# Point mutations in a minibinder against a Bacillota nucleotidyltransferase domain-containing protein

The target was a nucleotidyltransferase domain-containing protein from Bacillota.

Target sequence: MYYQSLIDEFSAKCKEVFNSHLTGVYLHGSMAMNCFNAEKSDIDLIIIVENNITNSQKIKFMDDVMKLNEQGPAKGLEFSVVRRKYCHPFVYPTPFELHFSQMHVKQYKHNPIKYIENMKGKDKDLAAHFTMIWIYVNILDTFFESLFSKRIHSRECH

Starting binder, 64 residues: QSEEEAKEELGEEVMEFVENSSPETIARFLQLLEEYEEKNGGKPPSPEQIDEAVDRAREETRNQ

The two are predicted to dock like this:
């Protein structure tokens, strides 16, 4: 898979920063659908955590991701950190703890603390991403890239 | 129709639904899948339940 070592390192950073609070890390979008184009695609990730994450965790994770993003495709990494309680039962729009894409690079570099404090909102696209993952796992019996998933989750990837 | 072909047709149907539906309709669909899974004791929804979820998601969000 394109960028496999980058994706593995991303997952390792999730485990390091979020530790026991990490419920899962999921790859989605064009890479998950085997239609990745290095010039036109970003790497889309969903991170599920059990509890609110602290500002210290947010900053630490962002600093790690900014370094990883330099190794990524032209459109970079995109991710959302979402609490498990909003994923099952699914809540729309979905509150996130943290969100990042290539368009946010300058904002974060300019003022990391302000970025974290202003990073409040709700995701409107997560339902489509989860539904596509669900299709691959439950209907198509096709490999779905689950980078990490705890067994105690009521729904497991695969 | 083989079982494998039926699964692919269902997958394509749901993918088309996702591509052509509002985020709110897709969110309702996902919630309905979760309800059926719970009813099934944690097992995935049946093909009939998936088709019903599509119809219900569209109906319940029609005017939104």

All structures and binding changes here came from a model's prediction of the interface, not from measurement.

## Trial 1: P45G

P45G was predicted to be harmless, leaving the starting design as the reference, the best design so far. In a binder loop, Pro45 had rested against the target's Trp134, which glycine hardly reached. Binder Leu30 gained a contact with target Ala127 and binder Glu37 a hydrogen bond to Trp134, perhaps offsetting the loss.

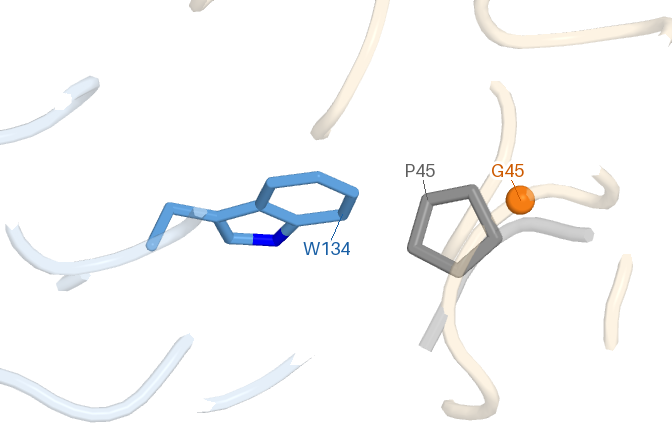
P45G beside target Trp134, with the old side chain in gray, the new in orange and target residues in blue. The close-ups each come from a single predicted structure, whose polar contacts are dashed; the discussion ignores those that don't recur across predictions.

## Trial 2: L30E

L30E made a far poorer predicted binder than the reference. Leu30, on the binder's second helix, had lain against the target's Phe90 and Phe130, whereas the variant could not be placed reliably. Burying a charge between those rings would probably cost hydration with little in return.

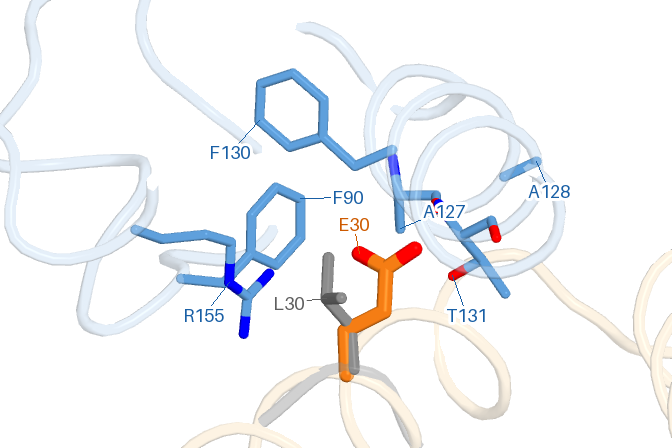
L30E overlaid on the earlier design's pose, near target Phe90, Ala127 and Phe130.

## Trial 3: P23F

The calculation disfavored P23F, and it was dropped. Pro23, early in the binder's second helix, had touched the target's Tyr92. No dependable binding arrangement emerged with phenylalanine, so the cause was uncertain; the site may have needed proline's compactness or its rigid backbone.

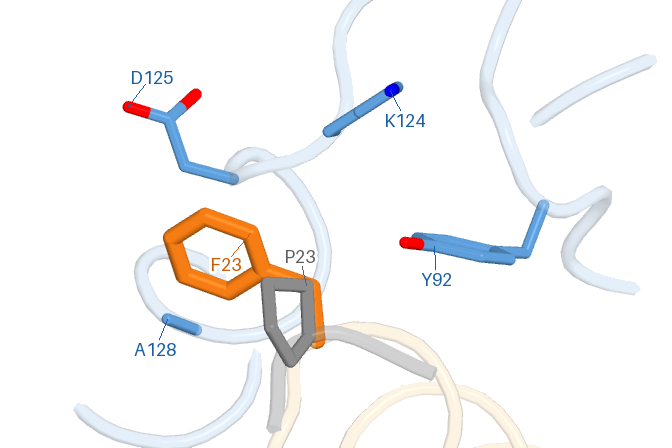
P23F with target Tyr92, Lys124, Asp125 and Ala128.

## Trial 4: L30D

L30D was expected to hurt binding badly. It removed the leucine that met the target's Phe90 and Phe130, and the modelled complex became unreliable. Aspartate is branched like leucine and similar in size, but it is charged and less suited to a helix, so rough shape alone seemed insufficient.

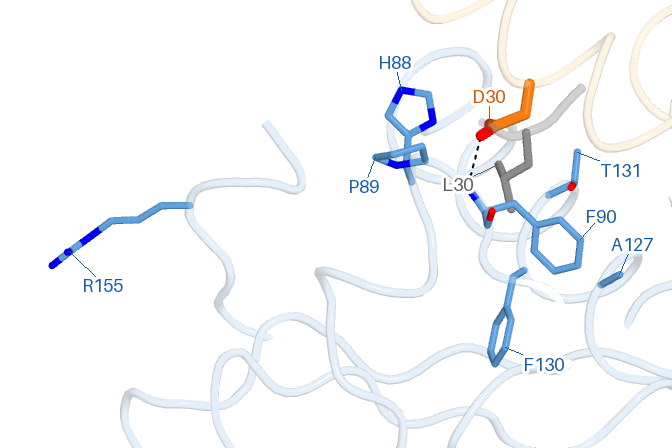
L30D among target residues including Phe90, Ala127, Phe130 and Thr131.

## Trial 5: A27M

With A27M, the design was expected to be a much weaker binder than the reference. Ala27, on the binder's second helix, had set its methyl group against the target's Phe90 and Tyr92. The methionine variant had no trustworthy placement. Since both side chains are nonpolar, lack of room was the likelier problem.

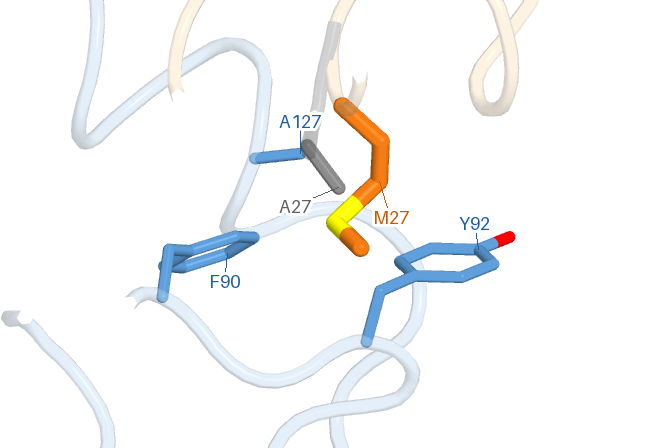
A27M with target Phe90, Tyr92 and Ala127.

## Trial 6: E24P

E24P was predicted to be helpful and became the reference. Both glutamate and proline lay against the target's Tyr92. Elsewhere, binder Glu37 gained a hydrogen bond to target Trp134, and binder Gln31 lost its packing against target Phe90. Proline is often accommodated in a helix's first turn, and here it may have steadied the start of the second helix while offering the tyrosine a nonpolar face.

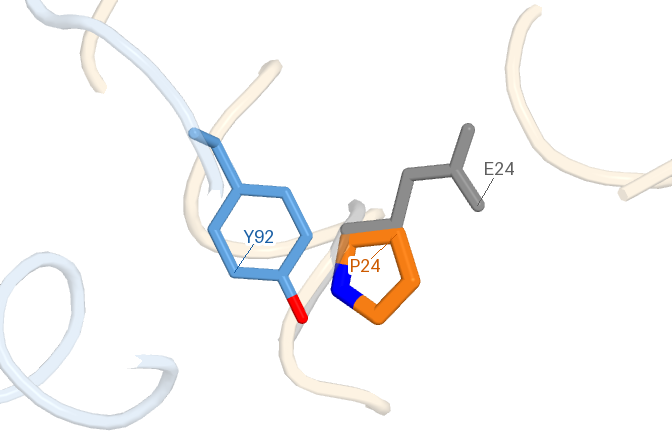
E24P next to target Tyr92.

## Trial 7: G11A

G11A gave a better predicted binder and was carried forward with E24P. Gly11, on the binder's first helix, had only grazed the target's Ile135, Ile139 and Leu140. Alanine made firm contact with Leu140, although binder Val18 lost target Met132. The added methyl plausibly filled a small hydrophobic gap, and alanine also favors a helix more than glycine does.

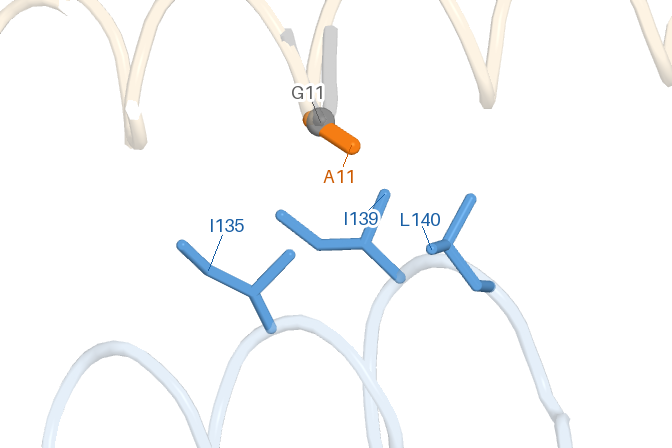
G11A facing target Ile135, Ile139 and Leu140.

## Trial 8: E34Q

The calculation favored E34Q, which joined the reference. Glu34, on the binder's second helix, had touched the target's His88 and Pro89 and hydrogen-bonded to the backbone of its Phe90. Glutamine kept the His88 contact and that bond, and added a bond to the backbone of target Cys87, while binder Ile50 lost target Ile139. An amide can donate a hydrogen bond to a backbone carbonyl, as a carboxylate cannot, which may explain the gain.

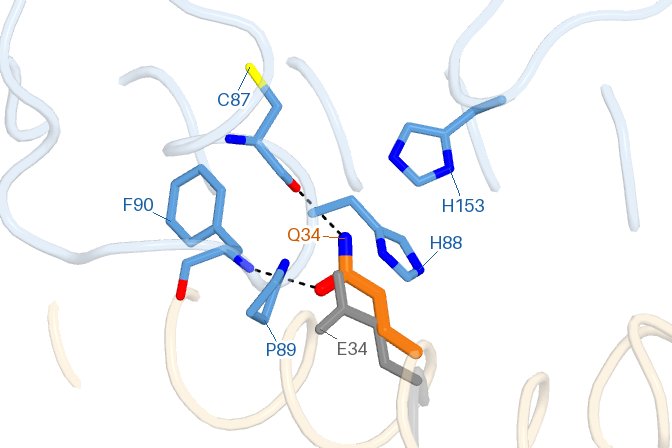
E34Q with target Cys87, His88, Pro89, Phe90 and His153.

## Trial 9: A27G

A27G was predicted to be harmful and was not kept. Where alanine had nestled against the target's Phe90 and Tyr92, glycine made only glancing contact, and binder Leu30 lost its contact with target Ala127. The methyl group apparently contributed useful packing, and glycine may also have loosened the helix.

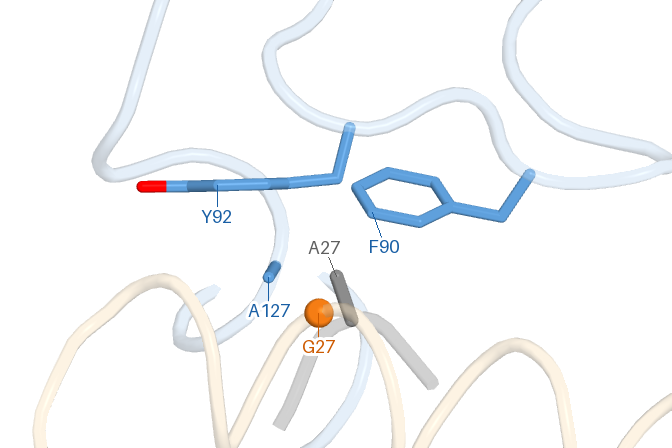
A27G beside target Phe90, Tyr92 and Ala127.

## Trial 10: P24I

P24I was expected neither to help nor to hurt, so proline stayed. Isoleucine leaned on the target's Tyr92 just as proline had. This suggested that the earlier gain at binder position 24 owed more to replacing glutamate with a nonpolar residue than to anything unique to proline.

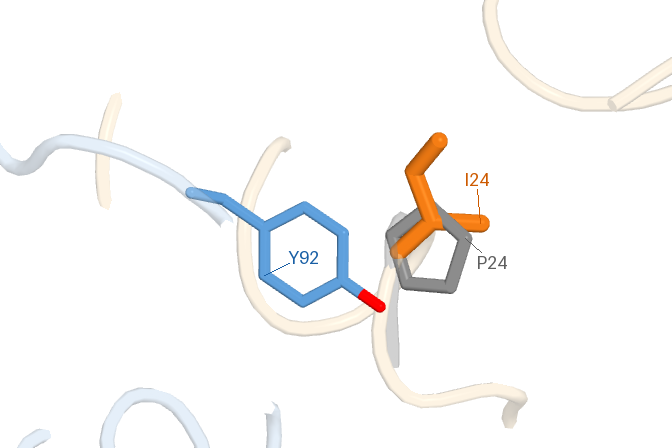
P24I next to target Tyr92.

## Trial 11: A27Y

A27Y was strongly disfavored by the calculation. Alanine had fitted against the target's Phe90 and Tyr92, but tyrosine yielded no credible complex. Taken with methionine and glycine, the result pointed to a tight space that accepted a methyl group and penalized excess bulk more than a gap.

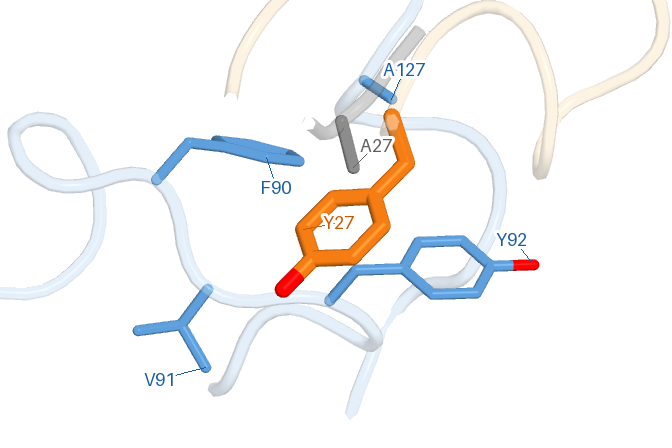
A27Y with target Phe90, Val91, Tyr92 and Ala127.

## Trial 12: V18F

The V18F variant was expected to be a far weaker binder than the reference. Val18, on the binder's first helix, had contacted the target's Ala128 and Thr131; phenylalanine kept both and reached Met132 as well. Binder Ile26 gained target Thr131, but binder Met15 lost target Tyr136 and binder Leu30 lost target Ala127. The ring may have made its own contacts at the expense of the surrounding fit.

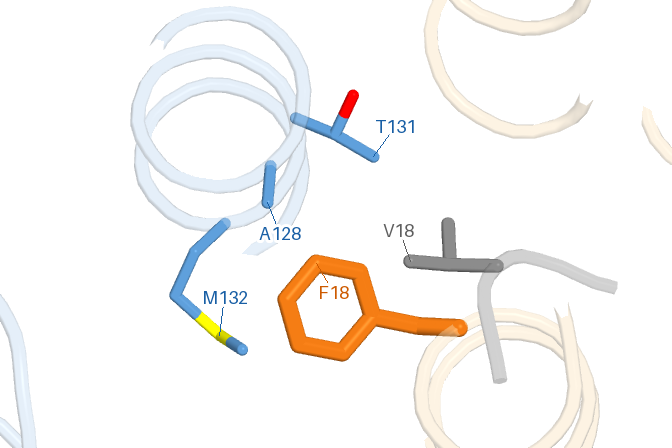
V18F facing target Ala128, Thr131 and Met132.

## Trial 13: L30S

L30S was predicted to be very harmful. In the reference, binder Leu30 spanned the target's Phe90, Ala127 and Phe130, while with serine the binder's position was unresolved. Serine is uncharged, so the common cause across the three replacements was probably the loss of leucine's hydrophobic bulk.

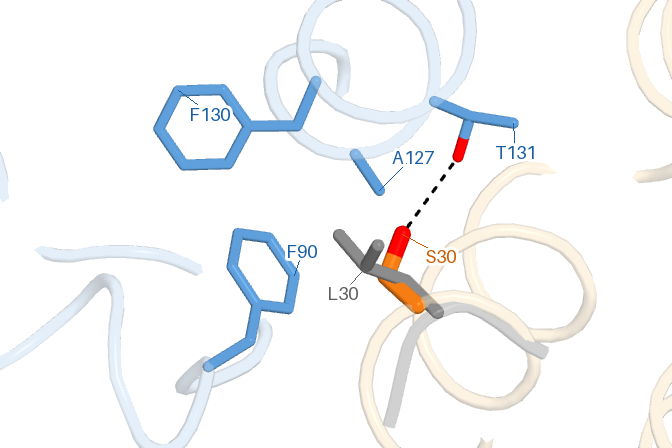
L30S with target Phe90, Ala127, Phe130 and Thr131.

## Trial 14: P23D

P23D produced a much poorer predicted binder. Proline had sat against the target's Tyr92, and the aspartate variant could not be positioned with confidence. Aspartate usually suits the start of a helix, so the trouble more likely lay at the interface, where a charge replaced a compact nonpolar ring.

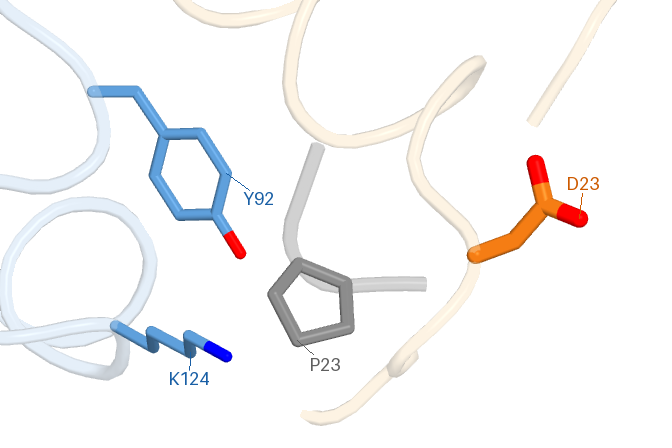
P23D overlaid on the earlier design's pose, with target Tyr92 and Lys124.

## Trial 15: A11L

A11L was expected to hurt, and alanine was retained. Leucine kept the contact with the target's Leu140 and added its Ile135, while binder Lys7 gained target Ile139. However, binder Met15 lost target Ile135 and Tyr136, and binder Leu30 lost target Ala127. The larger side chain seemed to compete with Met15, one helical turn away, for the same surface.

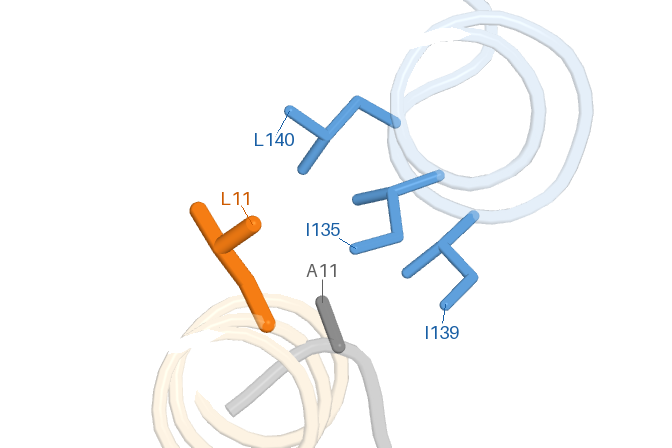
A11L facing target Ile135, Ile139 and Leu140.

## Trial 16: L10M

The calculation was indifferent to L10M, and the reference stood. At this position on the binder's first helix, leucine and methionine both rested on the target's Ile139. Either hydrophobic side chain appeared able to cover that spot, whether branched or not.

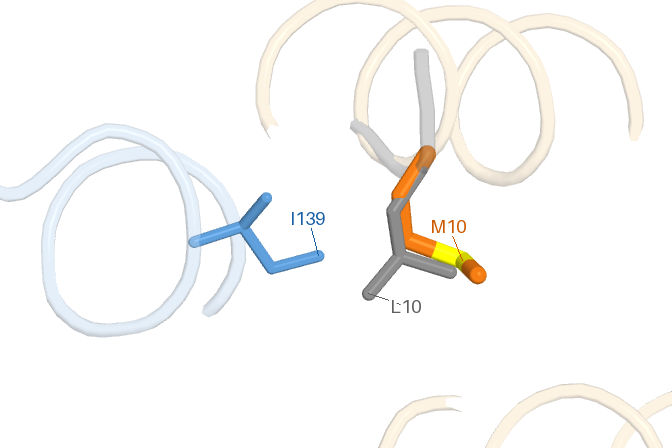
L10M beside target Ile139.

## Trial 17: Q34H

Q34H was predicted to be harmless but was not adopted. Histidine preserved the contact with the target's His88 and the bond to its Phe90 backbone, and exchanged the Cys87 bond for packing against Phe90. Binder Glu37 gained a hydrogen bond to His88, while binder Leu30 lost target Ala127. These changes may have balanced, and histidine, like glutamine, can donate a hydrogen bond.

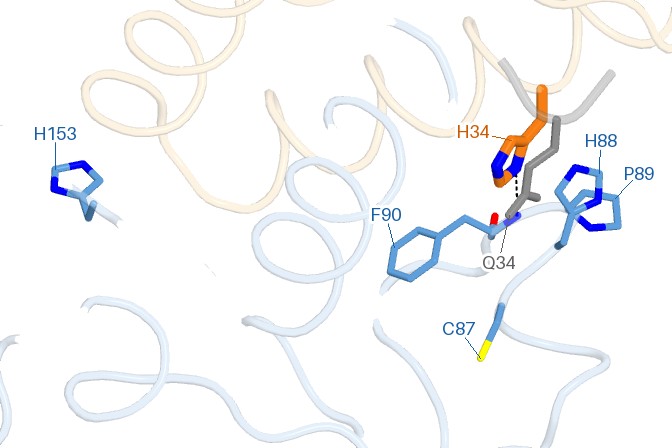
Q34H with target Cys87, His88, Pro89, Phe90 and His153.

## Trial 18: A11W

With A11W, the design was a poorer predicted binder than the reference. Alanine had touched the target's Leu140, and tryptophan also spread over its Met132, Ile135 and Tyr136. Binder Met15 gave up Ile135 and Tyr136 for target Met33, and binder Leu30 lost target Ala127. As with leucine, added bulk appeared to displace a neighbor that was already well seated.

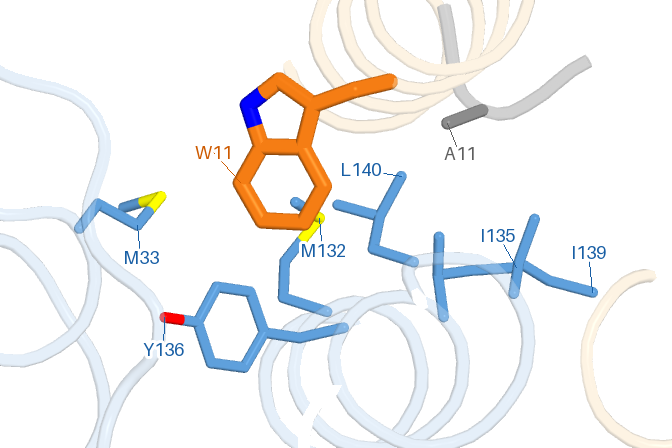
A11W among target Met33, Met132, Ile135, Tyr136, Ile139 and Leu140.

## Trial 19: P44I

P44I was expected to make a stronger binder and entered the reference. Pro44, in the loop between the binder's second and third helices, had contacted the target's Asn138. Isoleucine held that contact and also reached target Trp134. Extra nonpolar packing against the indole ring was the likely benefit.

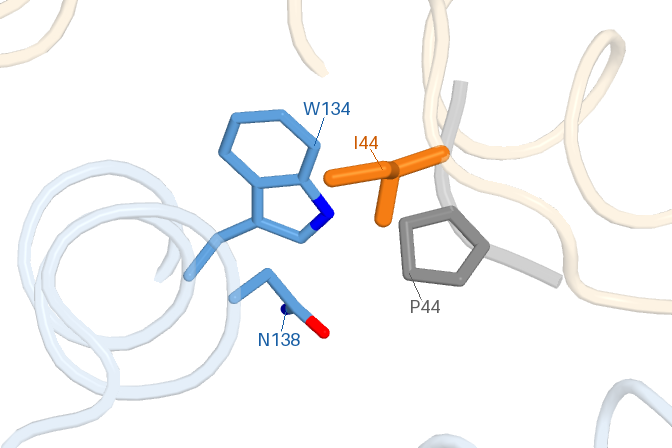
P44I beside target Trp134 and Asn138.

## G11A+E24P+E34Q+P44I

The best design overall carried G11A+E24P+E34Q+P44I. It was a far better predicted binder than the starting design, and its interface was modelled with confidence.

Final sequence: QSEEEAKEELAEEVMEFVENSSPPTIARFLQLLQEYEEKNGGKIPSPEQIDEAVDRAREETRNQ

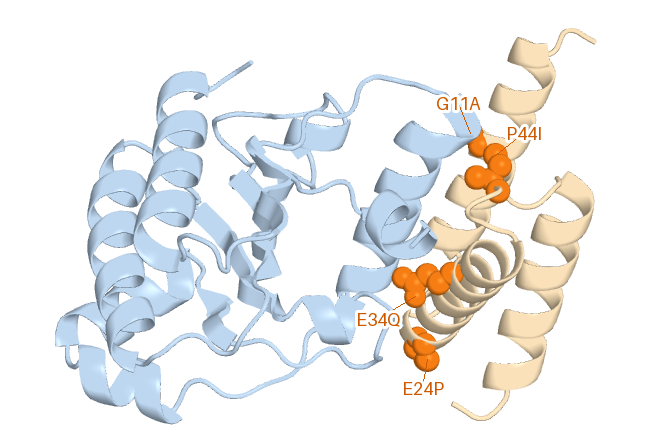
The whole final complex, with the target in pale blue, the binder in pale orange and the side chains changed from the start as orange spheres.

## What the predictions favored against this target

The most sensitive positions tested were mainly on the binder's second helix, facing the target's aromatic Phe90, Tyr92 and Phe130. The predictions favored hydrophobic leucine at binder position 30, where acidic or small polar residues were very costly. Position 27 preferred alanine to glycine and, by a wide margin, to larger residues. Proline outperformed phenylalanine and aspartate at 23, while nonpolar proline and isoleucine served equally at 24. At 34, a hydrogen-bond donor, glutamine or histidine, suited the target's backbone around Phe90.

Along the binder's first helix, which covered the target from Ala128 to Leu140, the calculation preferred nonpolar side chains sized to the available room: leucine or methionine at 10, alanine at 11 and valine at 18. In the binder loop by target Trp134, isoleucine was favored at 44, and position 45 tolerated glycine.

The changes to avoid, by these predictions, were polar residues at binder position 30, an acid or aromatic ring at 23, and bulk at 11, 18 or 27. Large side chains at 11 and 18 touched more of the target yet lowered predicted binding, with binder Met15 and Leu30 losing contacts each time.